# Editing a minibinder against a Sphingobacterium DUF2750 protein

The target is a DUF2750 domain-containing protein from Sphingobacterium: MGSLTKYVSNDRPEFAVLIEDDDKVCYAYLLNEEKEDKIVGDIWLYNSVPTPMEPEWHKKENLPFLNPAEFVKENLKPFEASSPVVVTWDFGEETVANIFLASRLIAKLTEGSCPGWSSLVTKDGPLALKL

The starting design is an 87-residue minibinder: QYEEGGISLSEYLAKYGMSEEERKKLLELLEEIKEYLKKSKHEKAEKYIEYTETFMEFVEDESNNPSKGAADRLFDYFVDLLIKNIN

Structure prediction before any mutation:
Amino acid sequence: MGSLTKYVSNDRPEFAVLIEDDDKVCYAYLLNEEKEDKIVGDIWLYNSVPTPMEPEWHKKENLPFLNPAEFVKENLKPFEASSPVVVTWDFGEETVANIFLASRLIAKLTEGSCPGWSSLVTKDGPLALKL
Amino acid sequence: QYEEGGISLSEYLAKYGMSEEERKKLLELLEEIKEYLKKSKHEKAEKYIEYTETFMEFVEDESNNPSKGAADRLFDYFVDLLIKNIN
């Protein structure tokens, strides 16, 4: 049983963060509802199951892809993963969504960030860039 | 700075899910990769054929209907993995 939660900006309601958690892995998407292709950025947030040592392409149930140990700096504790999400917005030259979990900045997204930036990775990877 | 709310699976599929056309296009790309691998003499080719088939099964399962963004990200990562291991 998973969740789909949308965090709509009050000031610029065409922008939202959509968080998809399938109880195995959690991803966030930056939405711009004014675009035809509405998902304009994406980022891996965390694995909800033990982090694998290698990419797990050999079984269907291992998709969507868990971020493997090469890139993962740390796993969230269960209480952190269940903490309320907080999204803040910066509307300057570019729109920035900042995603906090357990009072930690864990991700940033901008339009065109595919992927965005994470504080939970040790180096740049295909699912997240290093903050 | 934001309004929080859950969205239904129906709203998710209508607004953010892969369309049937997008799903078909992705499956066509995966089939091309599989055909390329079948002609390859590389020692890892059979392994990556299996991985390609697993990804196709994931995409074909309508209950999984990933968002366009998620699907594109997974495809790009898969291609990068192939390049590193076949070339």

The binder's N-terminal strand pairs with the target's backbone from L4 to N10, and its first helix lies against target L18, L31 and I39. Helices 3 and 4 gather around target W57 and the loop that runs on to F65, with helix 4 also reaching target D42 and L127.

All complexes here are computed models, and all binding outcomes are predictions rather than measurements. Each design edits binder residues in the current lead and is compared with it.

## Design 1: Q1S, A70K and L74V

Q1, at the binder's tip, contacts target N10, T88 and W89. In helix 4, A70 touches target Y29, while L74 rests against target P64 and F65.

For binding to the target, these edits are predicted to be beneficial, and all are carried forward. S1 hydrogen-bonds to target N10 but gives up T88 and W89. K70 forms a salt bridge with target D22 and lies along Y27, Y29 and F65, while V74 adds target W57. Lysine plausibly suits aromatic rings bordered by an acid, though no edit is isolated.

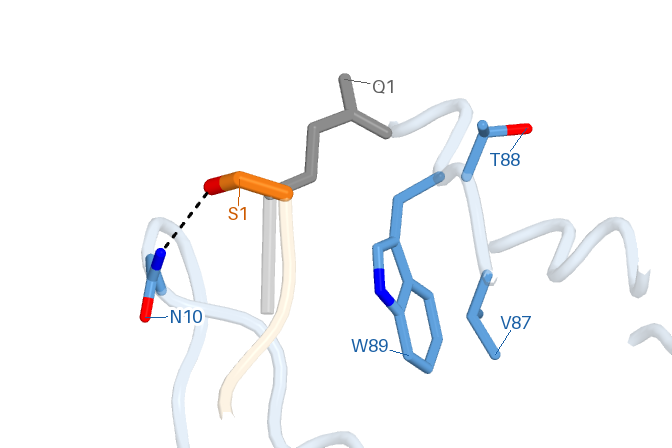
Q1S beside target N10, T88 and W89, with the old side chain gray, the new one orange and target residues blue. Here and below, any dashes link polar atoms that lie close in one sampled model; the description keeps to bonds found in a majority of the models.

## Design 2: R73G and Y77D

In helix 4, R73 forms a salt bridge with target D42 and hydrogen-bonds to the C114 backbone. Y77 sits among target P55, W57, P64, P126 and L127.

Evaluated in the model, the pair hurts binding badly, and no reliable placement emerges. Glycine removes the charge and can loosen a helix, while aspartate puts an acid in a nonpolar pocket. Either could be responsible.

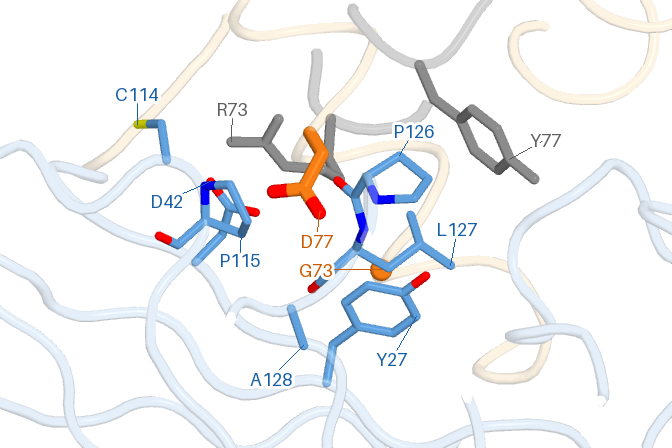
R73G and Y77D, laid onto the earlier pose, near target D42, P126 and L127.

## Design 3: S67L and R73S

Loop residue S67 hydrogen-bonds to target Y29. R73 pairs with target D42 and stretches along C114, P115 and L127.

This variant may well bind less tightly than the current lead, by prediction. L67 only grazes target E20 and Y29. S73 hydrogen-bonds to target D42, but probably cannot replace arginine's charge and reach.

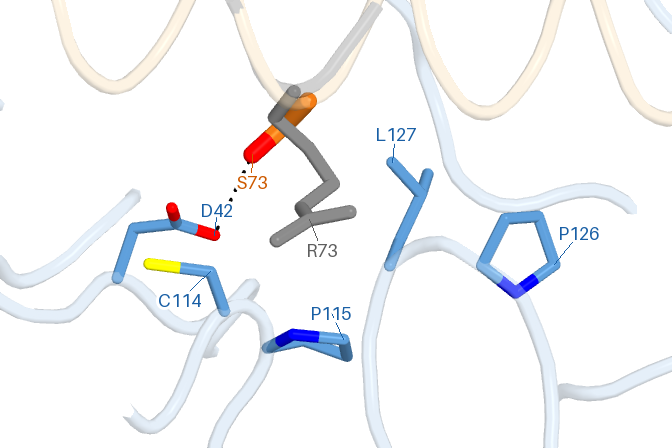
R73S with target D42, C114, P115 and L127.

## Design 4: S1Q and P66Y

S1 hydrogen-bonds to target N10. P66, in the loop before helix 4, has no consistent target contact.

Carrying both edits, the binder forms a stronger predicted interaction and becomes the current lead. The restored Q1 regains target T88 and a hydrogen bond to the W89 backbone, while Y66 finds no steady partner. Glutamine's reach may help, or replacing proline may relax the loop.

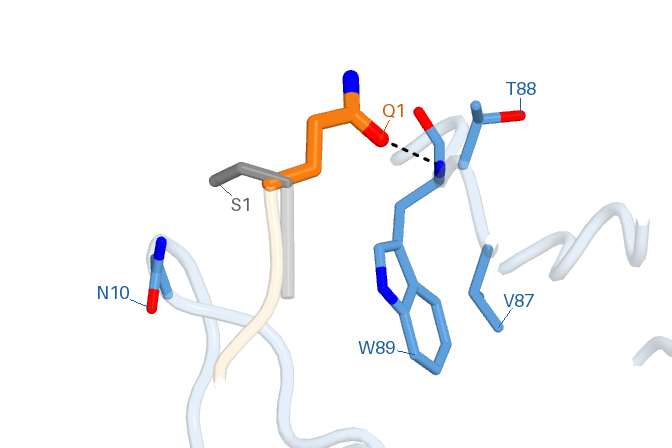
S1Q with target N10, T88 and W89.

## Design 5: Y2F and K70D

Y2, in the strand, lies against target Y7, V86 and V87 and hydrogen-bonds to the V85 backbone. K70 now forms salt bridges with target E20 and D22.

After these edits, the binder is expected to hold on far more loosely, and the model cannot place it with confidence. Aspartate facing those acids is the likelier problem, although the lost tyrosine hydroxyl may contribute.

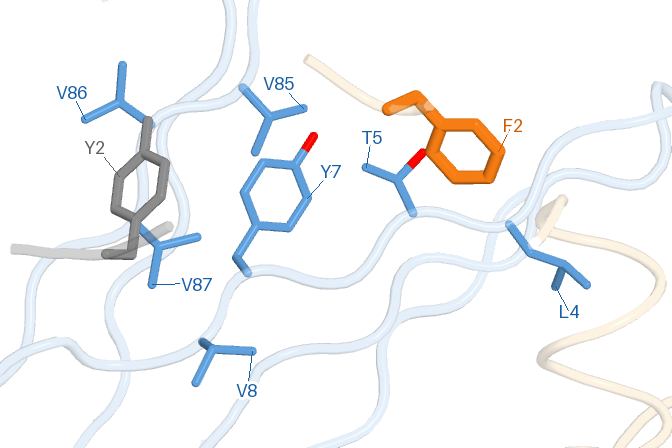
Y2F, laid onto the earlier pose, near target Y7, V85, V86 and V87.

## Design 6: A71V

A71, in helix 4, makes no lasting contact with the target.

For predicted binding, A71V is beneficial, and it joins the current lead. V71 also stays clear of the target, but binder T54 gains target H58 and binder V74 gains target L63. Valine may adjust how the helices sit together; direct contacts do not explain the gain.

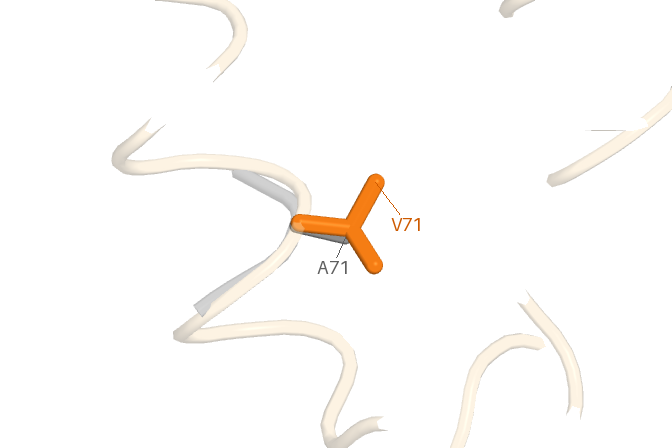
A71V, with no target residue close enough to be drawn.

## Design 7: E4F and Y12L

E4, in the strand, lies against target T5 and Y7. Y12, in helix 1, touches target L4 and L18 and hydrogen-bonds to E20.

In the computed evaluation, these edits hurt binding severely. The binder shifts, bringing F4 to target L18 and L31, and L12 to target K38 and I39. Binder Q1 loses its hydrogen bonds to target N10 and W89. The new nonpolar contacts apparently fail to make up for the displaced strand.

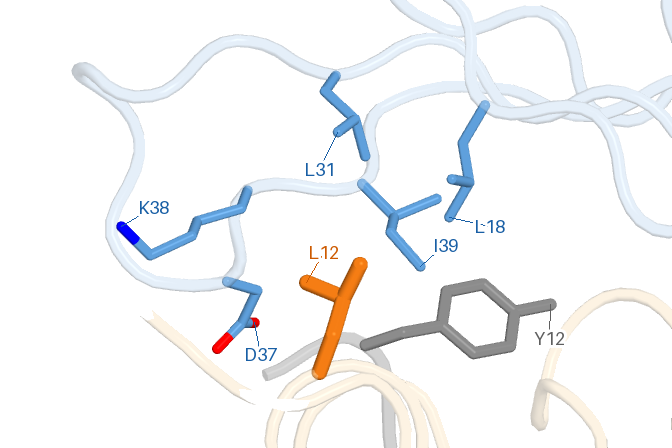
Y12L, with the old binder laid onto the new pose, near target L18, K38 and I39.

## Design 8: Y2H, Y12F and E57R

Y2 hydrogen-bonds to the backbone of target V85, and Y12 to target E20. E57, in helix 3, touches target K60.

The prediction is that this variant may well bind about as tightly as the current lead, which stays in place. H2 keeps target Y7 and bonds to the V87 backbone instead. F12 keeps target L4, L18 and E20 without the hydrogen bond, and R57 still touches target K60. Preserving the rings may be enough, although opposing effects could cancel.

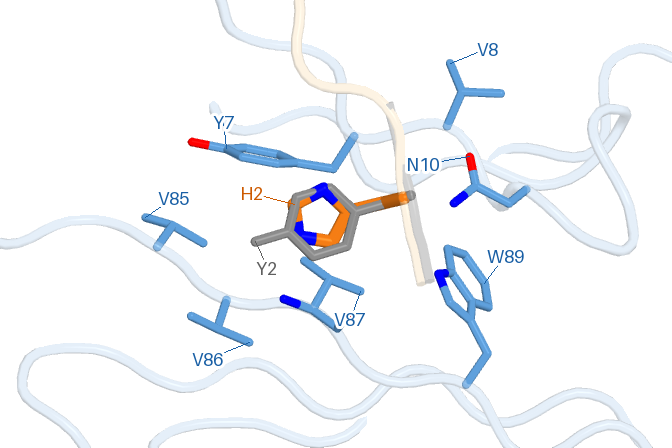
Y2H with target Y7, V85 and V87.

## Design 9: Y51D

Y51, in helix 3, rests against target W57 and H58.

Carrying Y51D, the binder forms a far weaker modelled interaction. D51 keeps only target W57, the pose shifts, and the distant binder Q1 loses its hydrogen bonds. A small acid seems a poor substitute for a ring against this aromatic surface.

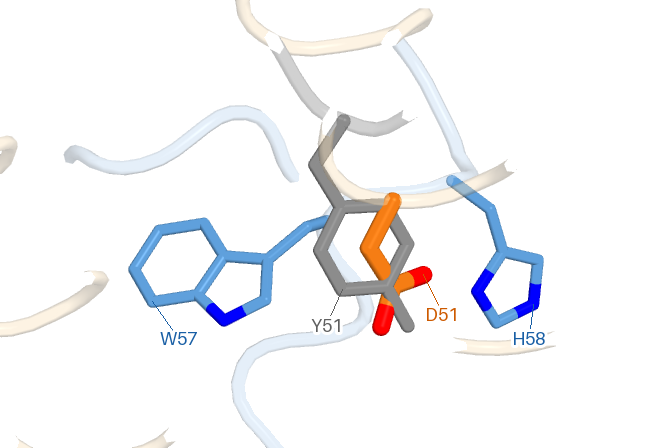
Y51D with target W57 and H58.

## Design 10: E4K and G69E

E4 touches target T5 and Y7. G69, in helix 4, only brushes target Y29 and I39.

After these edits, the predicted hold on the target is much looser. The binder moves, leaving K4 without a steady contact and E69 grazing target C114, and binder Q1 again loses its hydrogen bonds. Lysine may be repelled by nearby target K6, or glutamate may not fit where glycine did.

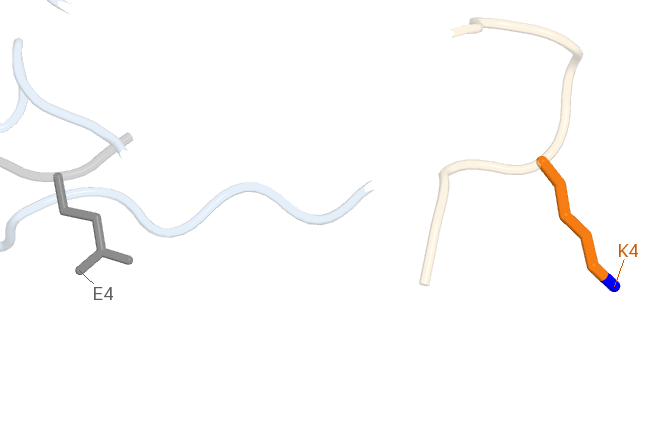
E4K, with the old binder laid onto the new pose and no target residue close enough to be drawn.

## Design 11: E3K and Y16F

E3 pairs with target V8 through the backbone. Y16, in helix 1, hydrogen-bonds to target K6 and E33 while nestling against L18, L31, K38 and I39.

For binding, the combination is predicted to be highly detrimental. F16 keeps those last contacts but loses the hydrogen bonds. K3 merely skims target K6 and Y7, and binder Q1 and Y2 lose their bonds to the target backbone. The missing hydroxyl or the added positive charge could unsettle the strand.

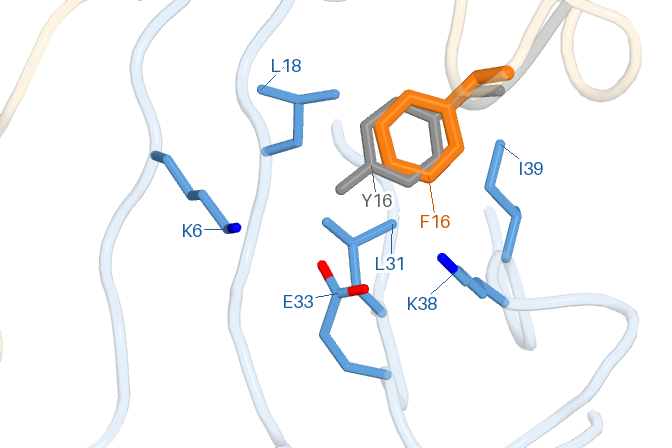
Y16F with target K6, L18, L31, E33 and I39.

## Design 12: S8D, F58N and Y77V

Loop residue S8 grazes target L4. F58, in helix 3, lies against target K60, L63 and F65, and Y77 occupies the pocket between target W57 and L127.

When modelled, these edits hurt binding. D8 has no steady contact. N58 hydrogen-bonds to the backbone of target K60 and N62 but loses F65, while V77 keeps only target W57 and P126. The new bonds probably do not repay the lost aromatic surface.

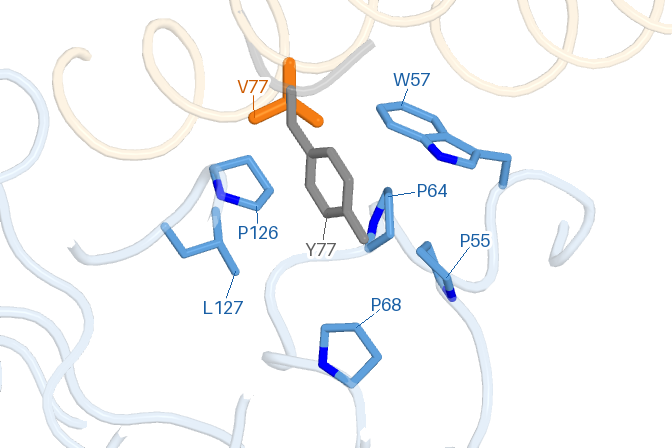
Y77V with target P55, W57, P64, P126 and L127.

## Design 13: Y51W, V74N and F78N

Y51, V74 and F78 all touch target W57. Y51 also meets target H58, and V74 target L63 and F65.

This variant is predicted to bind far less tightly than the current lead, and no dependable complex appears. Polar asparagines likely spoil the nonpolar cradle around target W57, though the bulkier tryptophan might also crowd it.

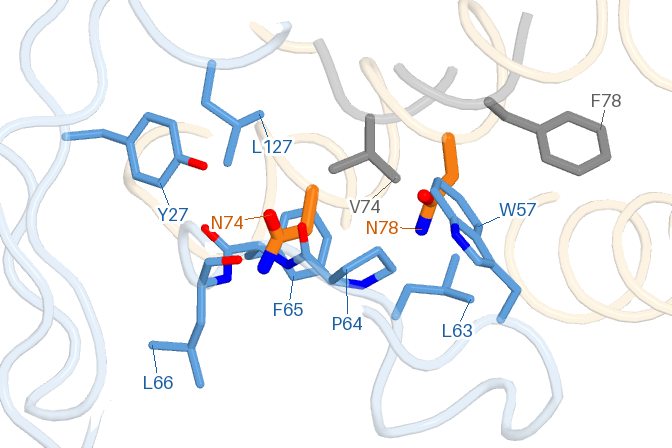
V74N and F78N, laid onto the earlier pose, near target W57, L63, P64 and F65.

## Design 14: K15R and T54V

K15, in helix 1, sits near the like-charged target K6. T54, in helix 3, touches target H58, K59 and K60.

Carrying these edits, the binder forms a stronger computed interaction, and both enter the current lead. R15 remains near target K6 but adds a salt bridge to E33. V54 keeps threonine's contacts, and its extra methyl group in place of a hydroxyl may suit the lysines' hydrocarbon stems. Either could supply the gain.

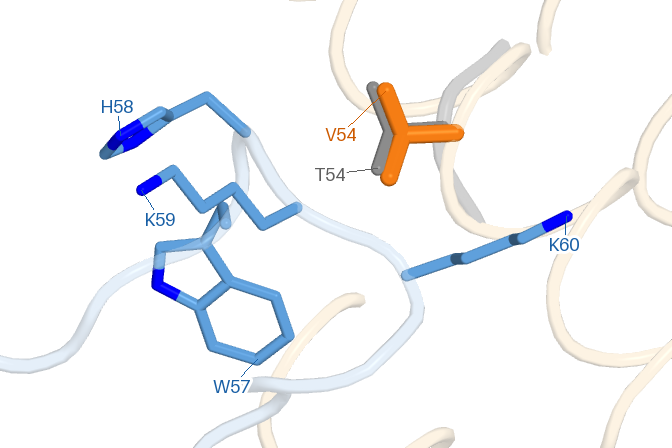
T54V with target H58, K59 and K60.

## Design 15: E4H, Y16F and Y66D

E4 touches target T5 and Y7, and Y16 hydrogen-bonds to target K6 and E33. Y66 by now rests against target F65.

After these edits, the binder is expected to hold on much more loosely. H4 only brushes target K6, F16 loses the hydrogen bonds and target L18, and D66 still touches target F65. Binder Q1 lets go of target N10 and W89. As in design 11, Y16F accompanies a loosened strand, but both designs also edit that strand.

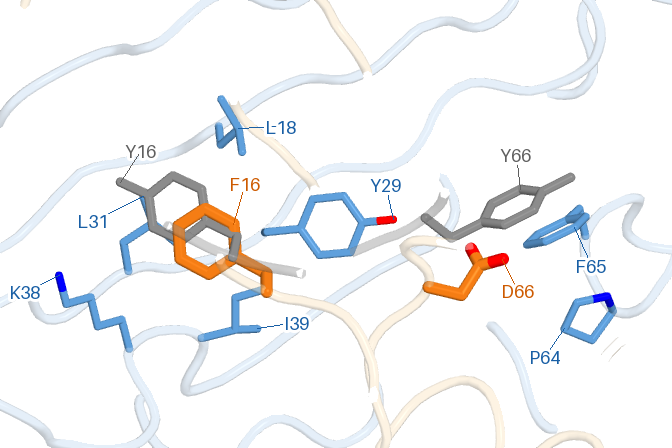
Y16F and Y66D with target L18, L31, I39 and F65.

## Design 16: Y51I and V54Q

Y51 touches target W57 and H58, while V54 lies along target H58, K59 and K60.

For predicted binding, the pair is strongly detrimental. I51 keeps only target W57, and Q54 only target H58. Helix 3 appears to lose its close fit to this loop, though the edits cannot be separated.

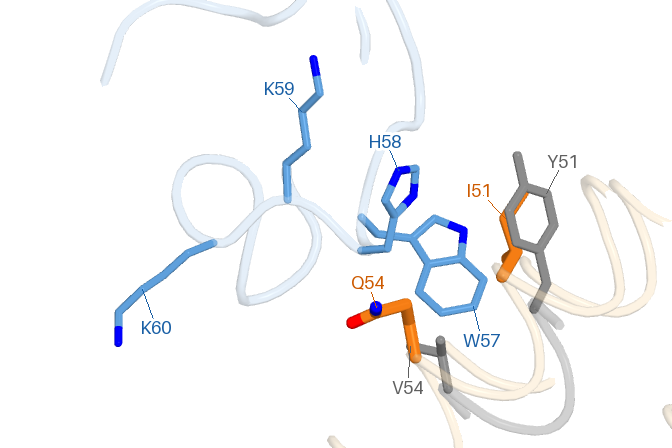
Y51I and V54Q with target W57, H58, K59 and K60.

## What the predictions favor

Design 14 is the best overall, with a confidently modelled interface and far better predicted binding than the start. It carries K15R, T54V, P66Y, A70K, A71V and L74V.

Its sequence is: QYEEGGISLSEYLARYGMSEEERKKLLELLEEIKEYLKKSKHEKAEKYIEYTEVFMEFVEDESNNYSKGKVDRVFDYFVDLLIKNIN

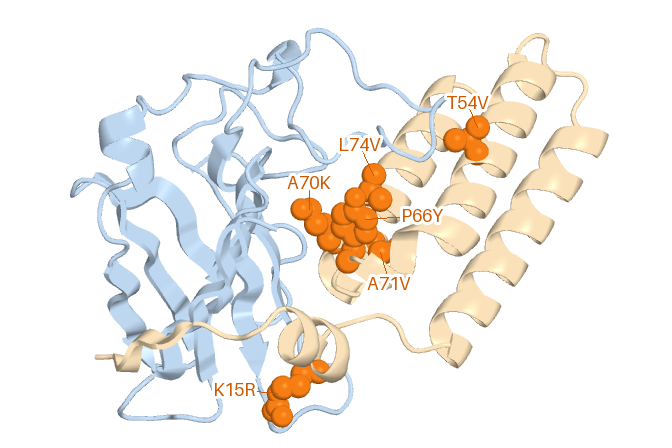
The final complex, with the target pale blue, the binder pale orange and side chains that differ from the start as orange spheres.

Most edits came in groups, so preferences at single positions are largely inferred. The predictions favor a binder strand that stays paired with the target's, from Q1 onward, supported by rings at binder positions 2 and 12 and by Y16 bonding to target K6 and E33.

Around target W57 and its loop, they favor aromatic binder residues at 51, 55, 58, 77 and 78, with compact valines at 54 and 74. Valine at 71 appears to help indirectly. Facing the target's acids, they favor long, positive binder side chains: R15 for E33, K70 for E20 and D22, and R73 for D42.

The predictions argue against small or polar replacements around target W57, an acid at binder position 70, and shortening binder R73. Replacing binder E3, E4 or Y16 also calls for caution, since every design that does so loses hydrogen bonds at the strand's tip and is predicted to bind far more weakly.